Side-chain replacements in a nanobody designed against a PIN domain

The target was a PIN domain-containing protein from Candidatus Kaiserbacteria.

Target sequence: MESSRPEIILDSNVWIALFHEEDSQHDKACKLFDEITEHILVPEYVLIEVASVLKNYKRNAEALAFVRTTLENTVTLLPAGVLAHEAGALFCERNDRLTFIDTALLVLSREYRIITFDKALAKAMASV

Starting nanobody, numbered sequentially along the chain: EVQLVESGGGLVQAGGSLRLSCVASGITIDGHALAWYRQPPGNERDWVATIRYGETRYADSVKGRFTVSRDNAKNTLYLQMNSLEPEDTATYYCWDKWISIWGQGTLVTVSS

Computed backbone of the complex, before any changes:
């Protein structure tokens, strides 16, 4: 199949909002998700963070559903290992408040459209 | 090969009902986020309804009239459309949001 379809990455905070009905951004995340027809890519760092955060919120069933779905062989899961070197170098170079995962997404934003509810990350992506 | 095949479209009078089916092959739809979209003649595709883990959502224009559901044993997504209006005339597509594939569409025509 051709790979010319538009591609999109959702930041962890979008996924968390989508799966956590009580999140203040839940309705916004749902409306966004309803309209997405781009091919969704999931970085391994995002998988890890979302699963961990949903468990911390006691959203066990949602965490399991997210993990099971993202690990299906038809879902595009971007590997962490290759990304870690470039994200790590940039993280050590930057002296700001972006997390390692935010920095990894910043690196990915050079190739992929990233959707985030984090204003600091959005600002950093616009400056690149 | 992964495929989604829609069926159940046709010509129906305003006020009538139709049930659309979307049969998946090559994947198991259990746990997937699935959606119905429609494309009215000469217009862009519009979102109609989403079913995902623990939630169903509907566009305002169909809320209360349309119901999305799935039968995991038959690997099938459904759209029950009641109280149909001429503005519901469109080609209806199913979409799997996780693997980003469309079906071929099924035409629904609602006459006044």
């Amino acid at each position: 199949m051709e790979s010319s379809r538009p591609e999109i990455i959702l930041d962890s905070n979008v996924w968390i909002a989508l799966f956590h009905e009580e999140d203040s951004q839940h309705d916004k995340a749902c409306k966004l998700f309803d309209e997405i027809t781009e091919h969704i890519l999931v970085p391994e760092y995002v998988l890890i963070e979302v699963a961990s955060v949903l468990k911390n919120y006691k959203r066990n069933a949602e965490a399991l559903a997210f993990v099971r779905t993202t690990l299906e062989n038809t879902v595009t899961l971007l590997p962490a290992g290759v990304l870690a070197h470039e994200a790590g170098a940039l993280f050590c170079e930057r002296n700001d408040r972006l997390t390692f995962i935010d920095t990894a997404l910043l690196v990915l934003s050079r190739e992929y459209r990233i959707i985030t509810f984090d204003k600091a990350l959005a600002k950093a992506m616009a400056s690149v | 090969e992964v495929q989604l095949v829609e069926s159940g479209g046709g010509l129906v009078q305003a006020g009538g009902s139709l049930r659309l089916s979307c049969v998946a092959s090559g994947i198991t739809i259990d746990g997937h986020a699935l959606a119905w979209y429609r494309q009215p003649p000469g217009n862009e595709r519009d979102w109609v309804a989403t079913i995902r883990y623990g939630e169903t959502r509907y566009a305002d224009s169909v809320k209360g009239r349309f119901t999305v559901s799935r039968d995991n044993a038959k690997n099938t997504l459904y759209l029950q459309m009641n109280s149909l209006e001429p503005e519901d005339t469109a080609t209806y597509y199913c979409w799997d949001k996780w693997i980003s594939i469309w079906g071929q569409g099924t035409l629904v025509t609602v006459s006044s």

All structures and outcomes here were computed rather than measured, so real binding may differ.

Trial 1 made the replacement p.Arg57Asn in the binder's CDR2 loop and scored far below the starting design, which stayed the reference. Arg57 had formed salt bridges with target Asp27 and Asp34 and rested against target Cys30. The variant could not be placed confidently, perhaps because short, neutral asparagine cannot pair with those charges.

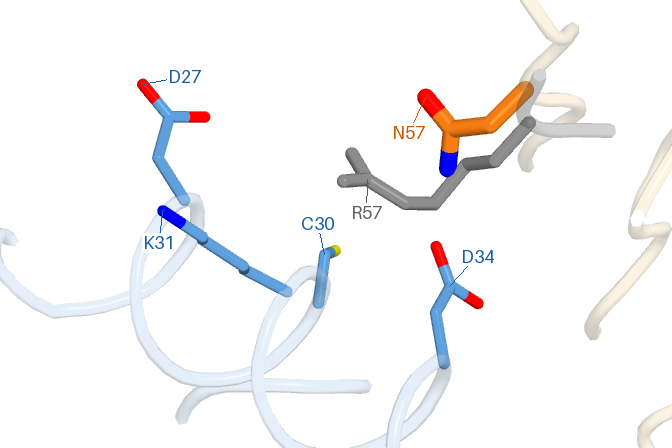
Binder p.Arg57Asn, with the old side chain gray, the new one orange, and target Asp27, Cys30 and Asp34 blue. Here and below, any dashes link polar atoms that lie close in one sampled model; the description keeps to bonds found in a majority of the models.

Trial 2 combined p.Thr28Ser, p.Tyr53Arg, p.Ile99Lys and p.Ser100Arg, and was predicted to be very harmful. CDR2's Tyr53 had lain against target Ala61, Glu62 and Ala65, while in CDR3 Ile99 touched target Thr74 and Ser100 hydrogen-bonded to target Arg5 and His39. CDR1's Thr28 had been peripheral. No reliable complex emerged to show which change mattered.

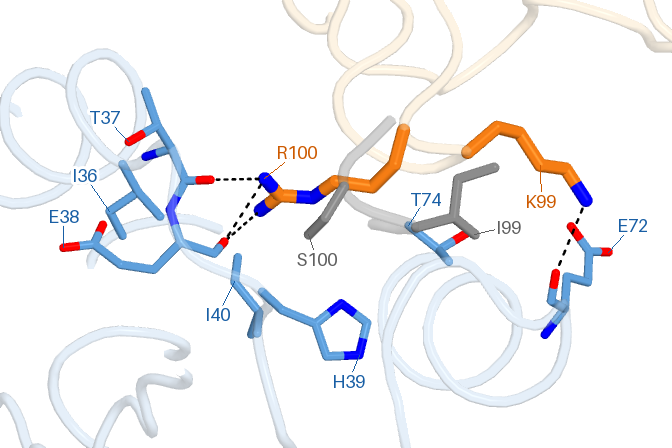
Binder p.Ser100Arg and p.Ile99Lys, with target Glu38, His39, Glu72 and Thr74.

Trial 3 introduced p.Gly31Asp, p.Thr50Arg, p.Arg52Leu and p.Ser100Thr, a set that was computed to be favorable and gave the new reference. In CDR1, Asp31 traded a backbone hydrogen bond to target Thr69 for a salt bridge with target Arg68. In CDR2, Arg50 formed a salt bridge with target Asp34, where threonine had hydrogen-bonded. Leu52 gave up a hydrogen bond to target Leu18 but nestled against Leu18, Phe19 and Phe33, and Thr100 stayed beside target Arg5 and His39. Better matching of charged and nonpolar surfaces plausibly helped, though no replacement was isolated.

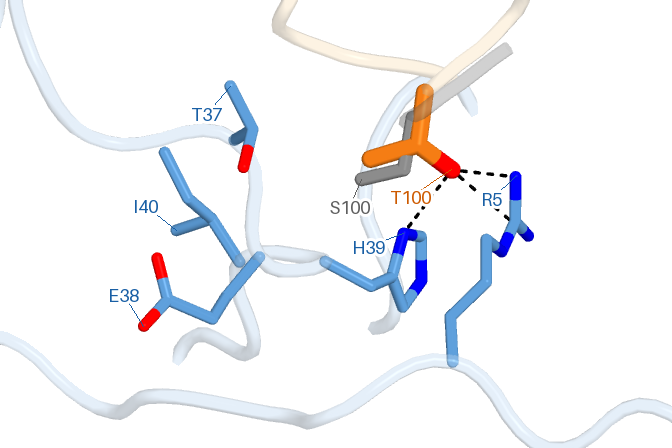
Binder p.Ser100Thr, with target Arg5, Glu38 and His39.

With p.Arg57Gln, trial 4 was less likely to bind than the reference, by the model. Glutamine only grazed target Cys30 and Asp34, and the salt bridge to Asp34 was gone, again suggesting a need for positive charge here.

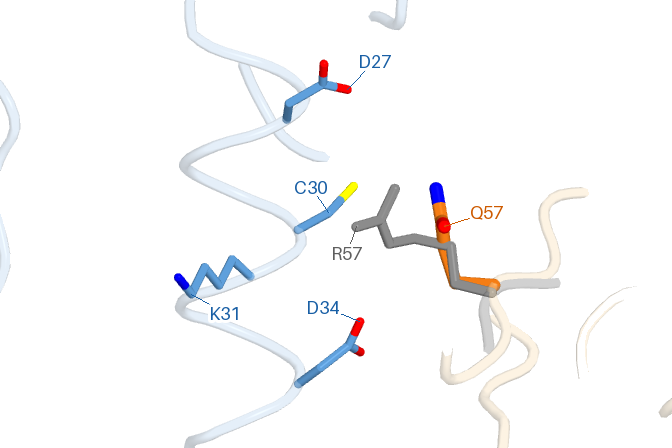
Binder p.Arg57Gln, with target Cys30, Lys31 and Asp34.

Trial 5 carried p.Tyr53Leu, p.Glu55Asn, p.Lys97Phe and p.Thr100Lys, and scored below the reference. In CDR3, Phe97 still touched target Phe33 but could not supply lysine's hydrogen bonds to the target backbone at Phe33 and Ile36. Lys100 left target Arg5 and His39 to bond with Ile36, Leu53 lost target Phe19, and Asn55 remained marginal. Any of the losses could have contributed.

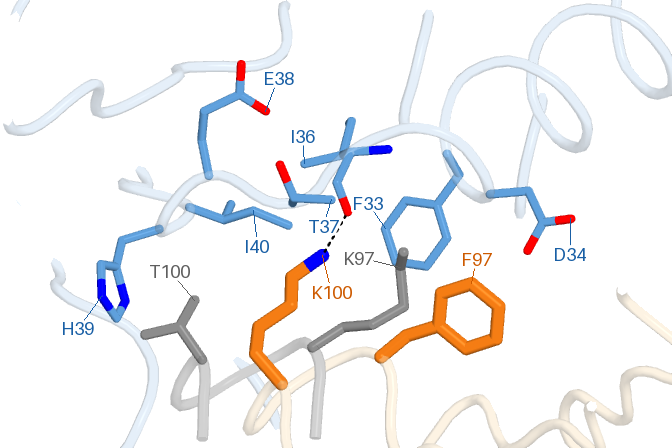
Binder p.Thr100Lys and p.Lys97Phe, with target Phe33, Ile36 and His39.

In trial 6, p.Trp98Thr was predicted to be harmless, though it was not kept. The CDR3 tryptophan had covered target Trp15, Phe33 and Thr69, whereas threonine only skimmed the surface. The contacts did not explain why losing so large a ring cost so little.

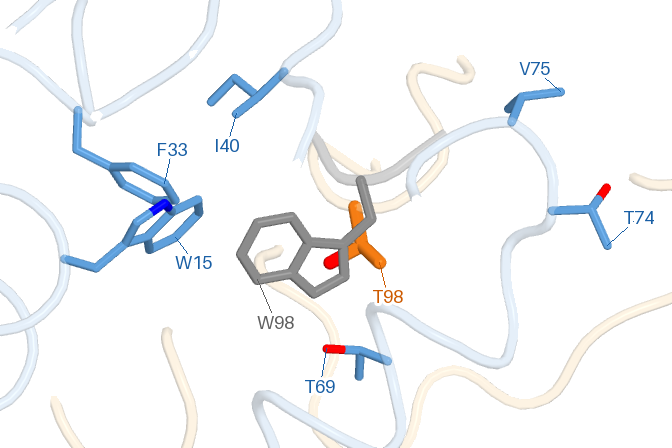
Binder p.Trp98Thr, with target Trp15, Phe33 and Thr69.

Trial 7 joined p.Leu52Asp, p.Arg57Ala, p.Lys97Ile and p.Ile99Leu, and was computed to be highly unfavorable, with no dependable placement. It removed the side chains that paired with target Asp34 from position 57 and bonded to the target backbone from position 97. A charge facing target Leu18, Phe19 and Phe33 was probably costly too. The change at 99, beside target Thr74, could not be judged separately.

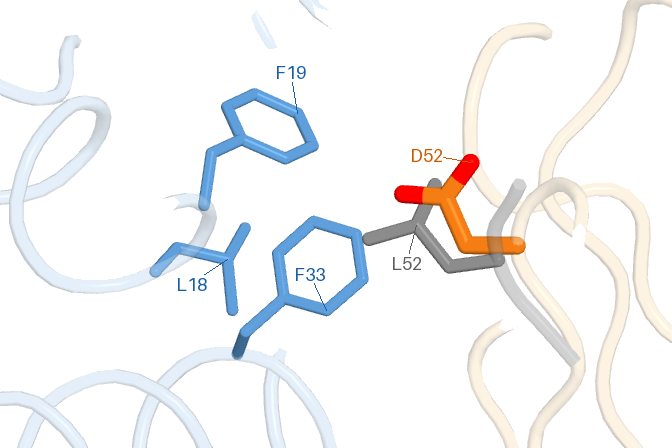
Binder p.Leu52Asp laid onto the reference's pose, with target Leu18, Phe19 and Phe33.

Trial 8, p.Ile99Met, scored about level with the reference and was not carried forward. Isoleucine had touched target Thr74 and made a backbone hydrogen bond to target Arg5. Methionine merely brushed target Asn73, so those contacts appeared dispensable.

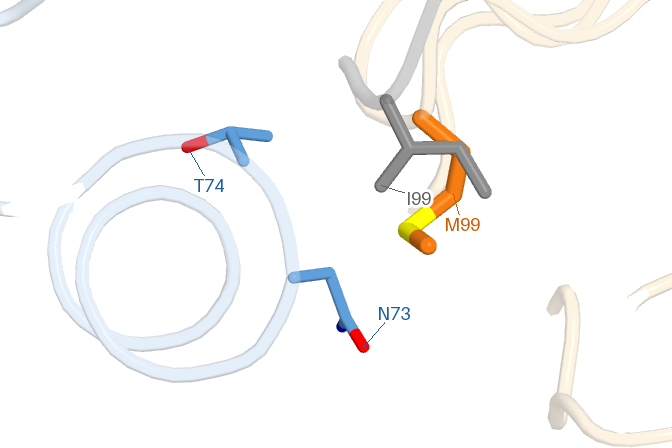
Binder p.Ile99Met, with target Asn73 and Thr74.

Trial 9, p.Ile99Leu, scored above the reference and replaced it. Leucine kept the contact with target Thr74 without the bond to Arg5, and binder Trp102 lost touch with target Thr37. Leucine's branching may have fitted better, but the contacts offered no clear reason.

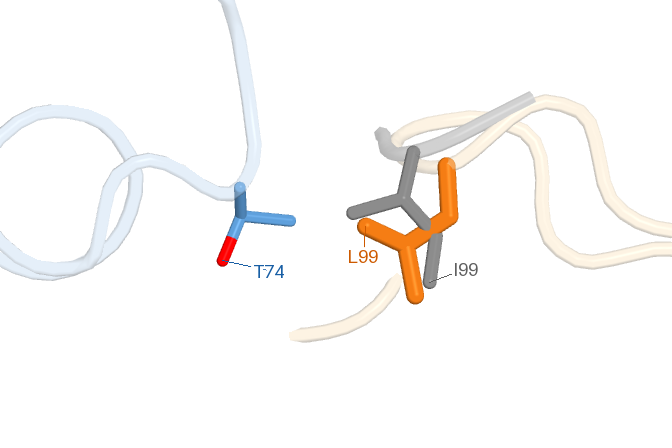
Binder p.Ile99Leu, with target Thr74.

Together, p.Arg50Phe, p.Leu52Ile, p.Trp95Tyr and p.Lys97His made trial 10 far less likely to bind, by the model, and left its pose uncertain. Phenylalanine could not keep Arg50's salt bridge with target Asp34, and histidine may have been too short to reach the target backbone as Lys97 had. The packing of position 52 on target Phe33 and position 95 on target Thr37 may also have suffered.

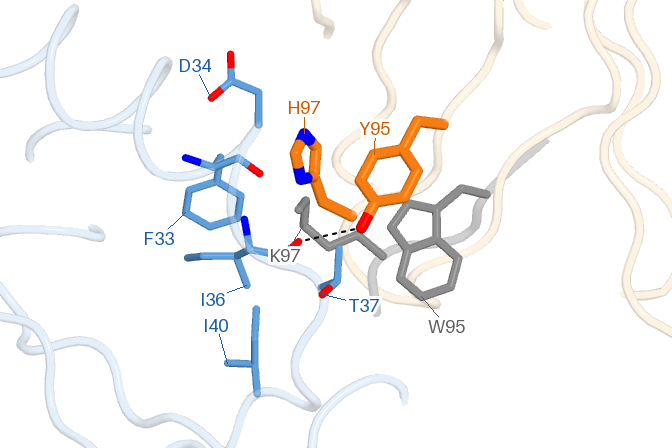
Binder p.Lys97His and p.Trp95Tyr, with target Phe33, Ile36 and Thr37.

In trial 11, the CDR2 replacement p.Glu55Lys was predicted to be helpful and entered the reference. A hydrogen bond to target His26 gave way to a salt bridge with target Glu21, which apparently outweighed the nearby like charge of target Arg59. Binder Tyr53 also gained a hydrogen bond to the backbone of target Ala65, while binder Leu52 drew away from target Leu18.

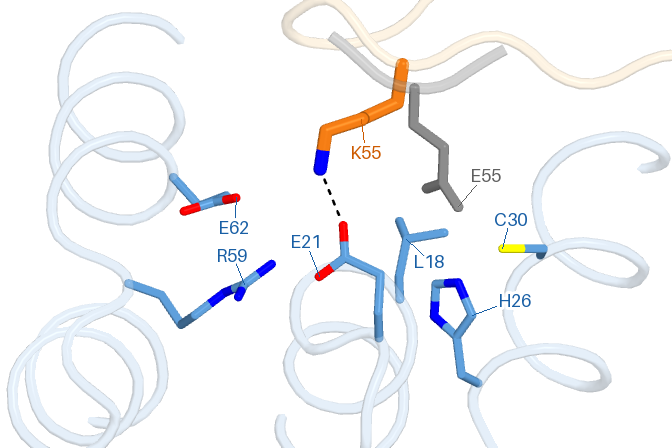
Binder p.Glu55Lys, with target Glu21, His26 and Arg59.

Trial 12 brought p.Leu52Ser, p.Tyr53Arg, p.Leu99Phe and p.Thr100Ser, and scored far below the reference. Ser52 lost target Phe33. Arg53 paired with target Glu62 but gave up tyrosine's hydrogen bonds and its packing against target Phe19, Ala65 and Phe66. Phe99 left target Thr74, while Ser100 stayed on target His39. The new salt bridge seemingly could not offset the losses.

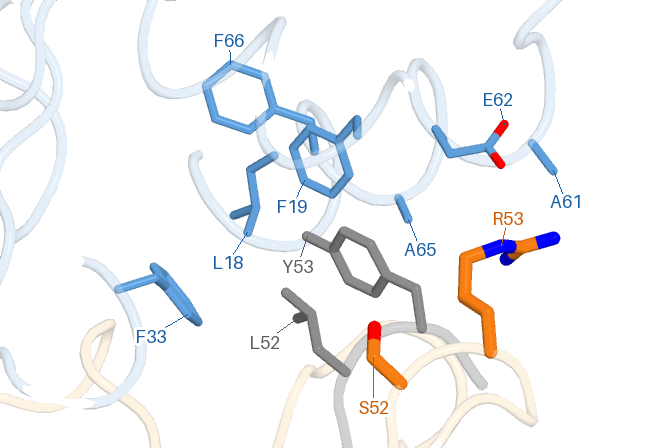
Binder p.Tyr53Arg and p.Leu52Ser, with target Phe19, Phe33, Glu62 and Phe66.

Trial 13 made p.Leu52Ser alone, which was computed to be strongly unfavorable. Leucine had leaned on target Phe33, but small, polar serine found no lasting contact. Binder Tyr53 also lost its hydrogen bonds and binder Trp98 left Phe33, suggesting that leucine helped seat the surrounding interface.

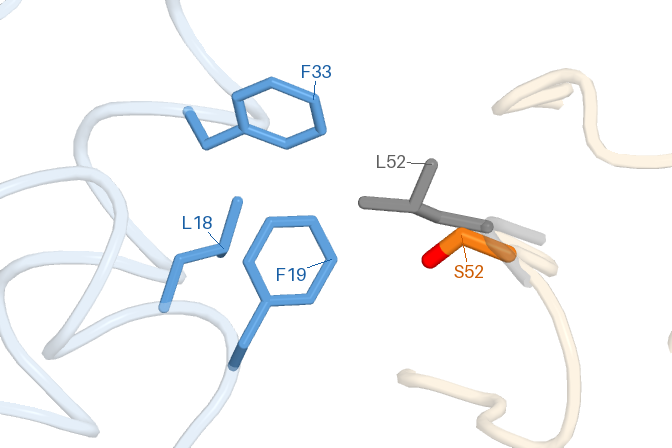
Binder p.Leu52Ser, with target Leu18, Phe19 and Phe33.

Trial 14 grouped p.Arg50Thr, p.Leu52Arg, p.Lys55Arg and p.Leu99Ile, and was predicted to be very harmful. Thr50 reduced the salt bridge with target Asp34 to a hydrogen bond, Arg52 abandoned target Phe33 for Leu18, and Ile99 lost target Thr74. Arg55, though still positive, did not pair with target Glu21, so keeping a charge did not guarantee keeping its partner.

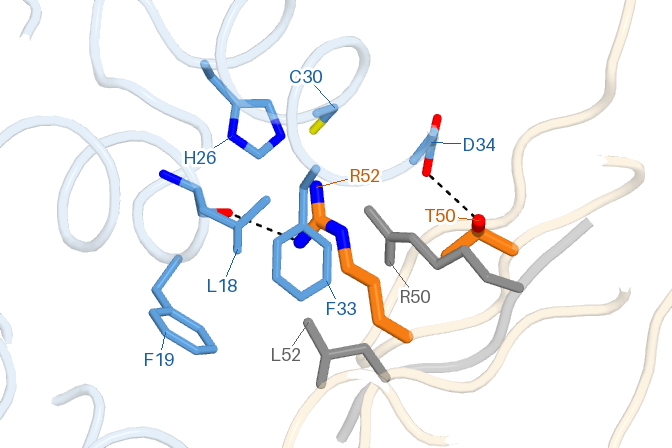
Binder p.Leu52Arg and p.Arg50Thr, with target Leu18, Phe33 and Asp34.

After p.Tyr53Pro in trial 15, the nanobody was much less likely to bind, by the model. Proline still touched target Ala65 but lost Phe19 and Phe66, along with the hydrogen bonds to Ala65 and Thr69. Its small ring may also have constrained the loop.

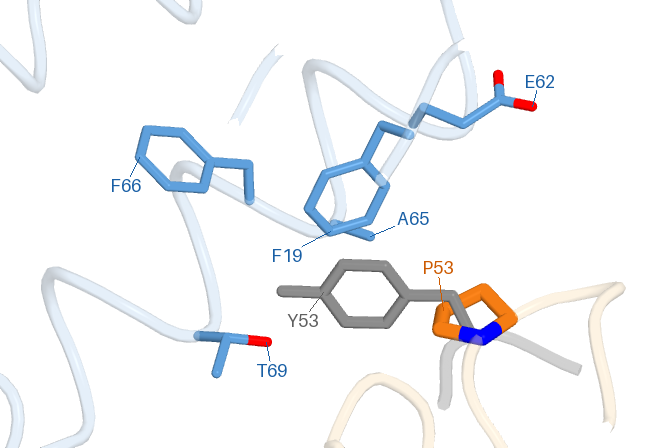
Binder p.Tyr53Pro, with target Phe19, Ala65, Phe66 and Thr69.

Trial 16 combined p.Asp31Asn, p.Arg50Thr, p.Leu52Ile and p.Thr100Asn, and scored far below the reference. No trustworthy complex was predicted. Removing the charged partners of target Arg68 and Asp34 was a plausible cause, although the side chains against target Phe33 and His39 changed as well.

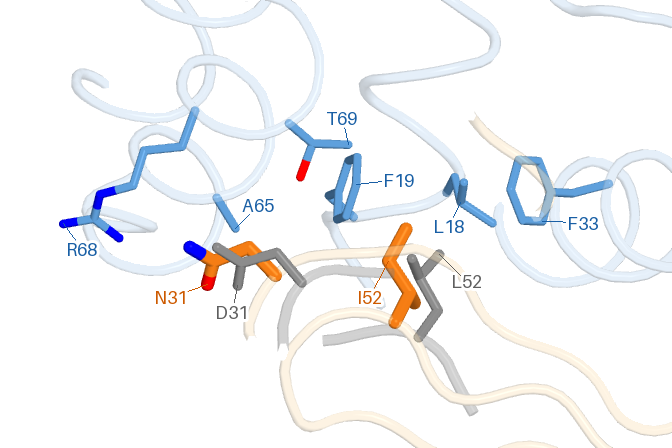
Binder p.Asp31Asn and p.Leu52Ile, with target Phe19, Phe33 and Arg68.

In trial 17, p.Tyr53Met was computed to be unfavorable. Methionine lay against target Phe19, Glu62 and Ala65, but missed Phe66 and made none of tyrosine's hydrogen bonds. Retaining more nonpolar contact may explain why it cost less than proline.

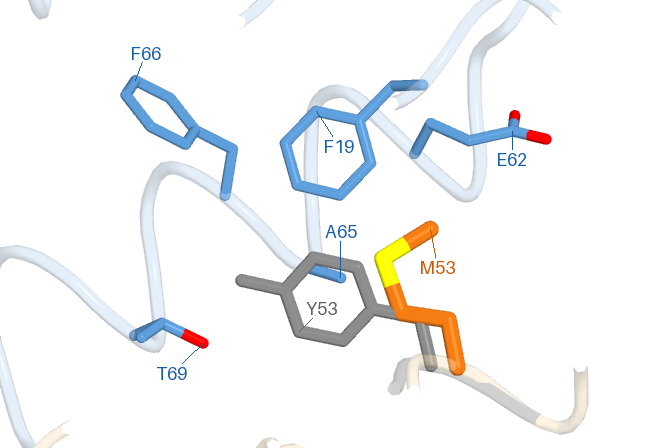
Binder p.Tyr53Met, with target Phe19, Glu62, Ala65 and Phe66.

Trial 18, p.Arg57Leu, was predicted to be severely harmful. Leucine preserved the contact with target Cys30 but lost target Lys31 and the salt bridge to Asp34. As with asparagine and glutamine, a neutral side chain seemed unable to stand in for arginine.

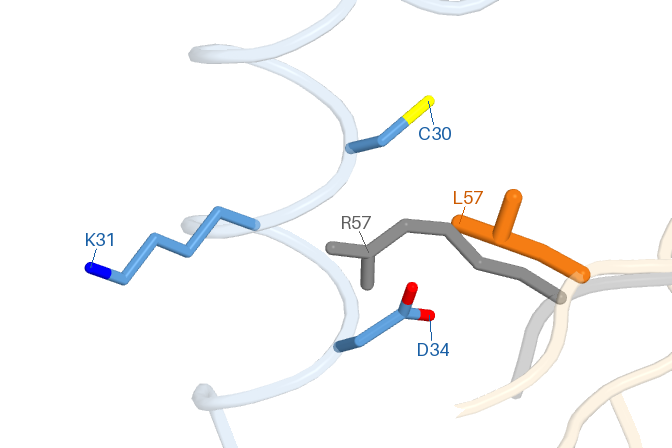
Binder p.Arg57Leu, with target Cys30, Lys31 and Asp34.

The best design was the reference from trial 11, which scored far above the start and had a confidently predicted interface. It carried p.Gly31Asp, p.Thr50Arg, p.Arg52Leu, p.Glu55Lys, p.Ile99Leu and p.Ser100Thr.

Final sequence: EVQLVESGGGLVQAGGSLRLSCVASGITIDDHALAWYRQPPGNERDWVARILYGKTRYADSVKGRFTVSRDNAKNTLYLQMNSLEPEDTATYYCWDKWLTIWGQGTLVTVSS

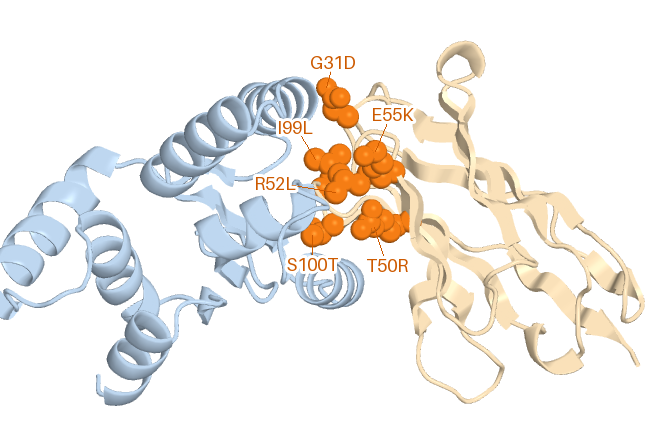
The final complex, with the target pale blue, the binder pale orange and side chains differing from the start as orange spheres.

The predictions favored a binder whose CDR2 covered the target's aromatic helical surface and paired with the acids beside it. Single replacements gave the clearest support for binder Leu52 against target Phe33, Tyr53 for both packing and hydrogen bonding around target Ala65, Lys55 opposite target Glu21, and Arg57 opposite target Asp34. In CDR3, leucine was preferred at 99, beside target Thr74, while 98 tolerated a much smaller residue. Support for binder Asp31 at target Arg68, Arg50 at target Asp34 and Lys97 at the target backbone came only from contacts and combined changes. The predictions argued against a small polar residue at 52, giving up the tyrosine at 53, glutamate at 55 and a neutral side chain at 57.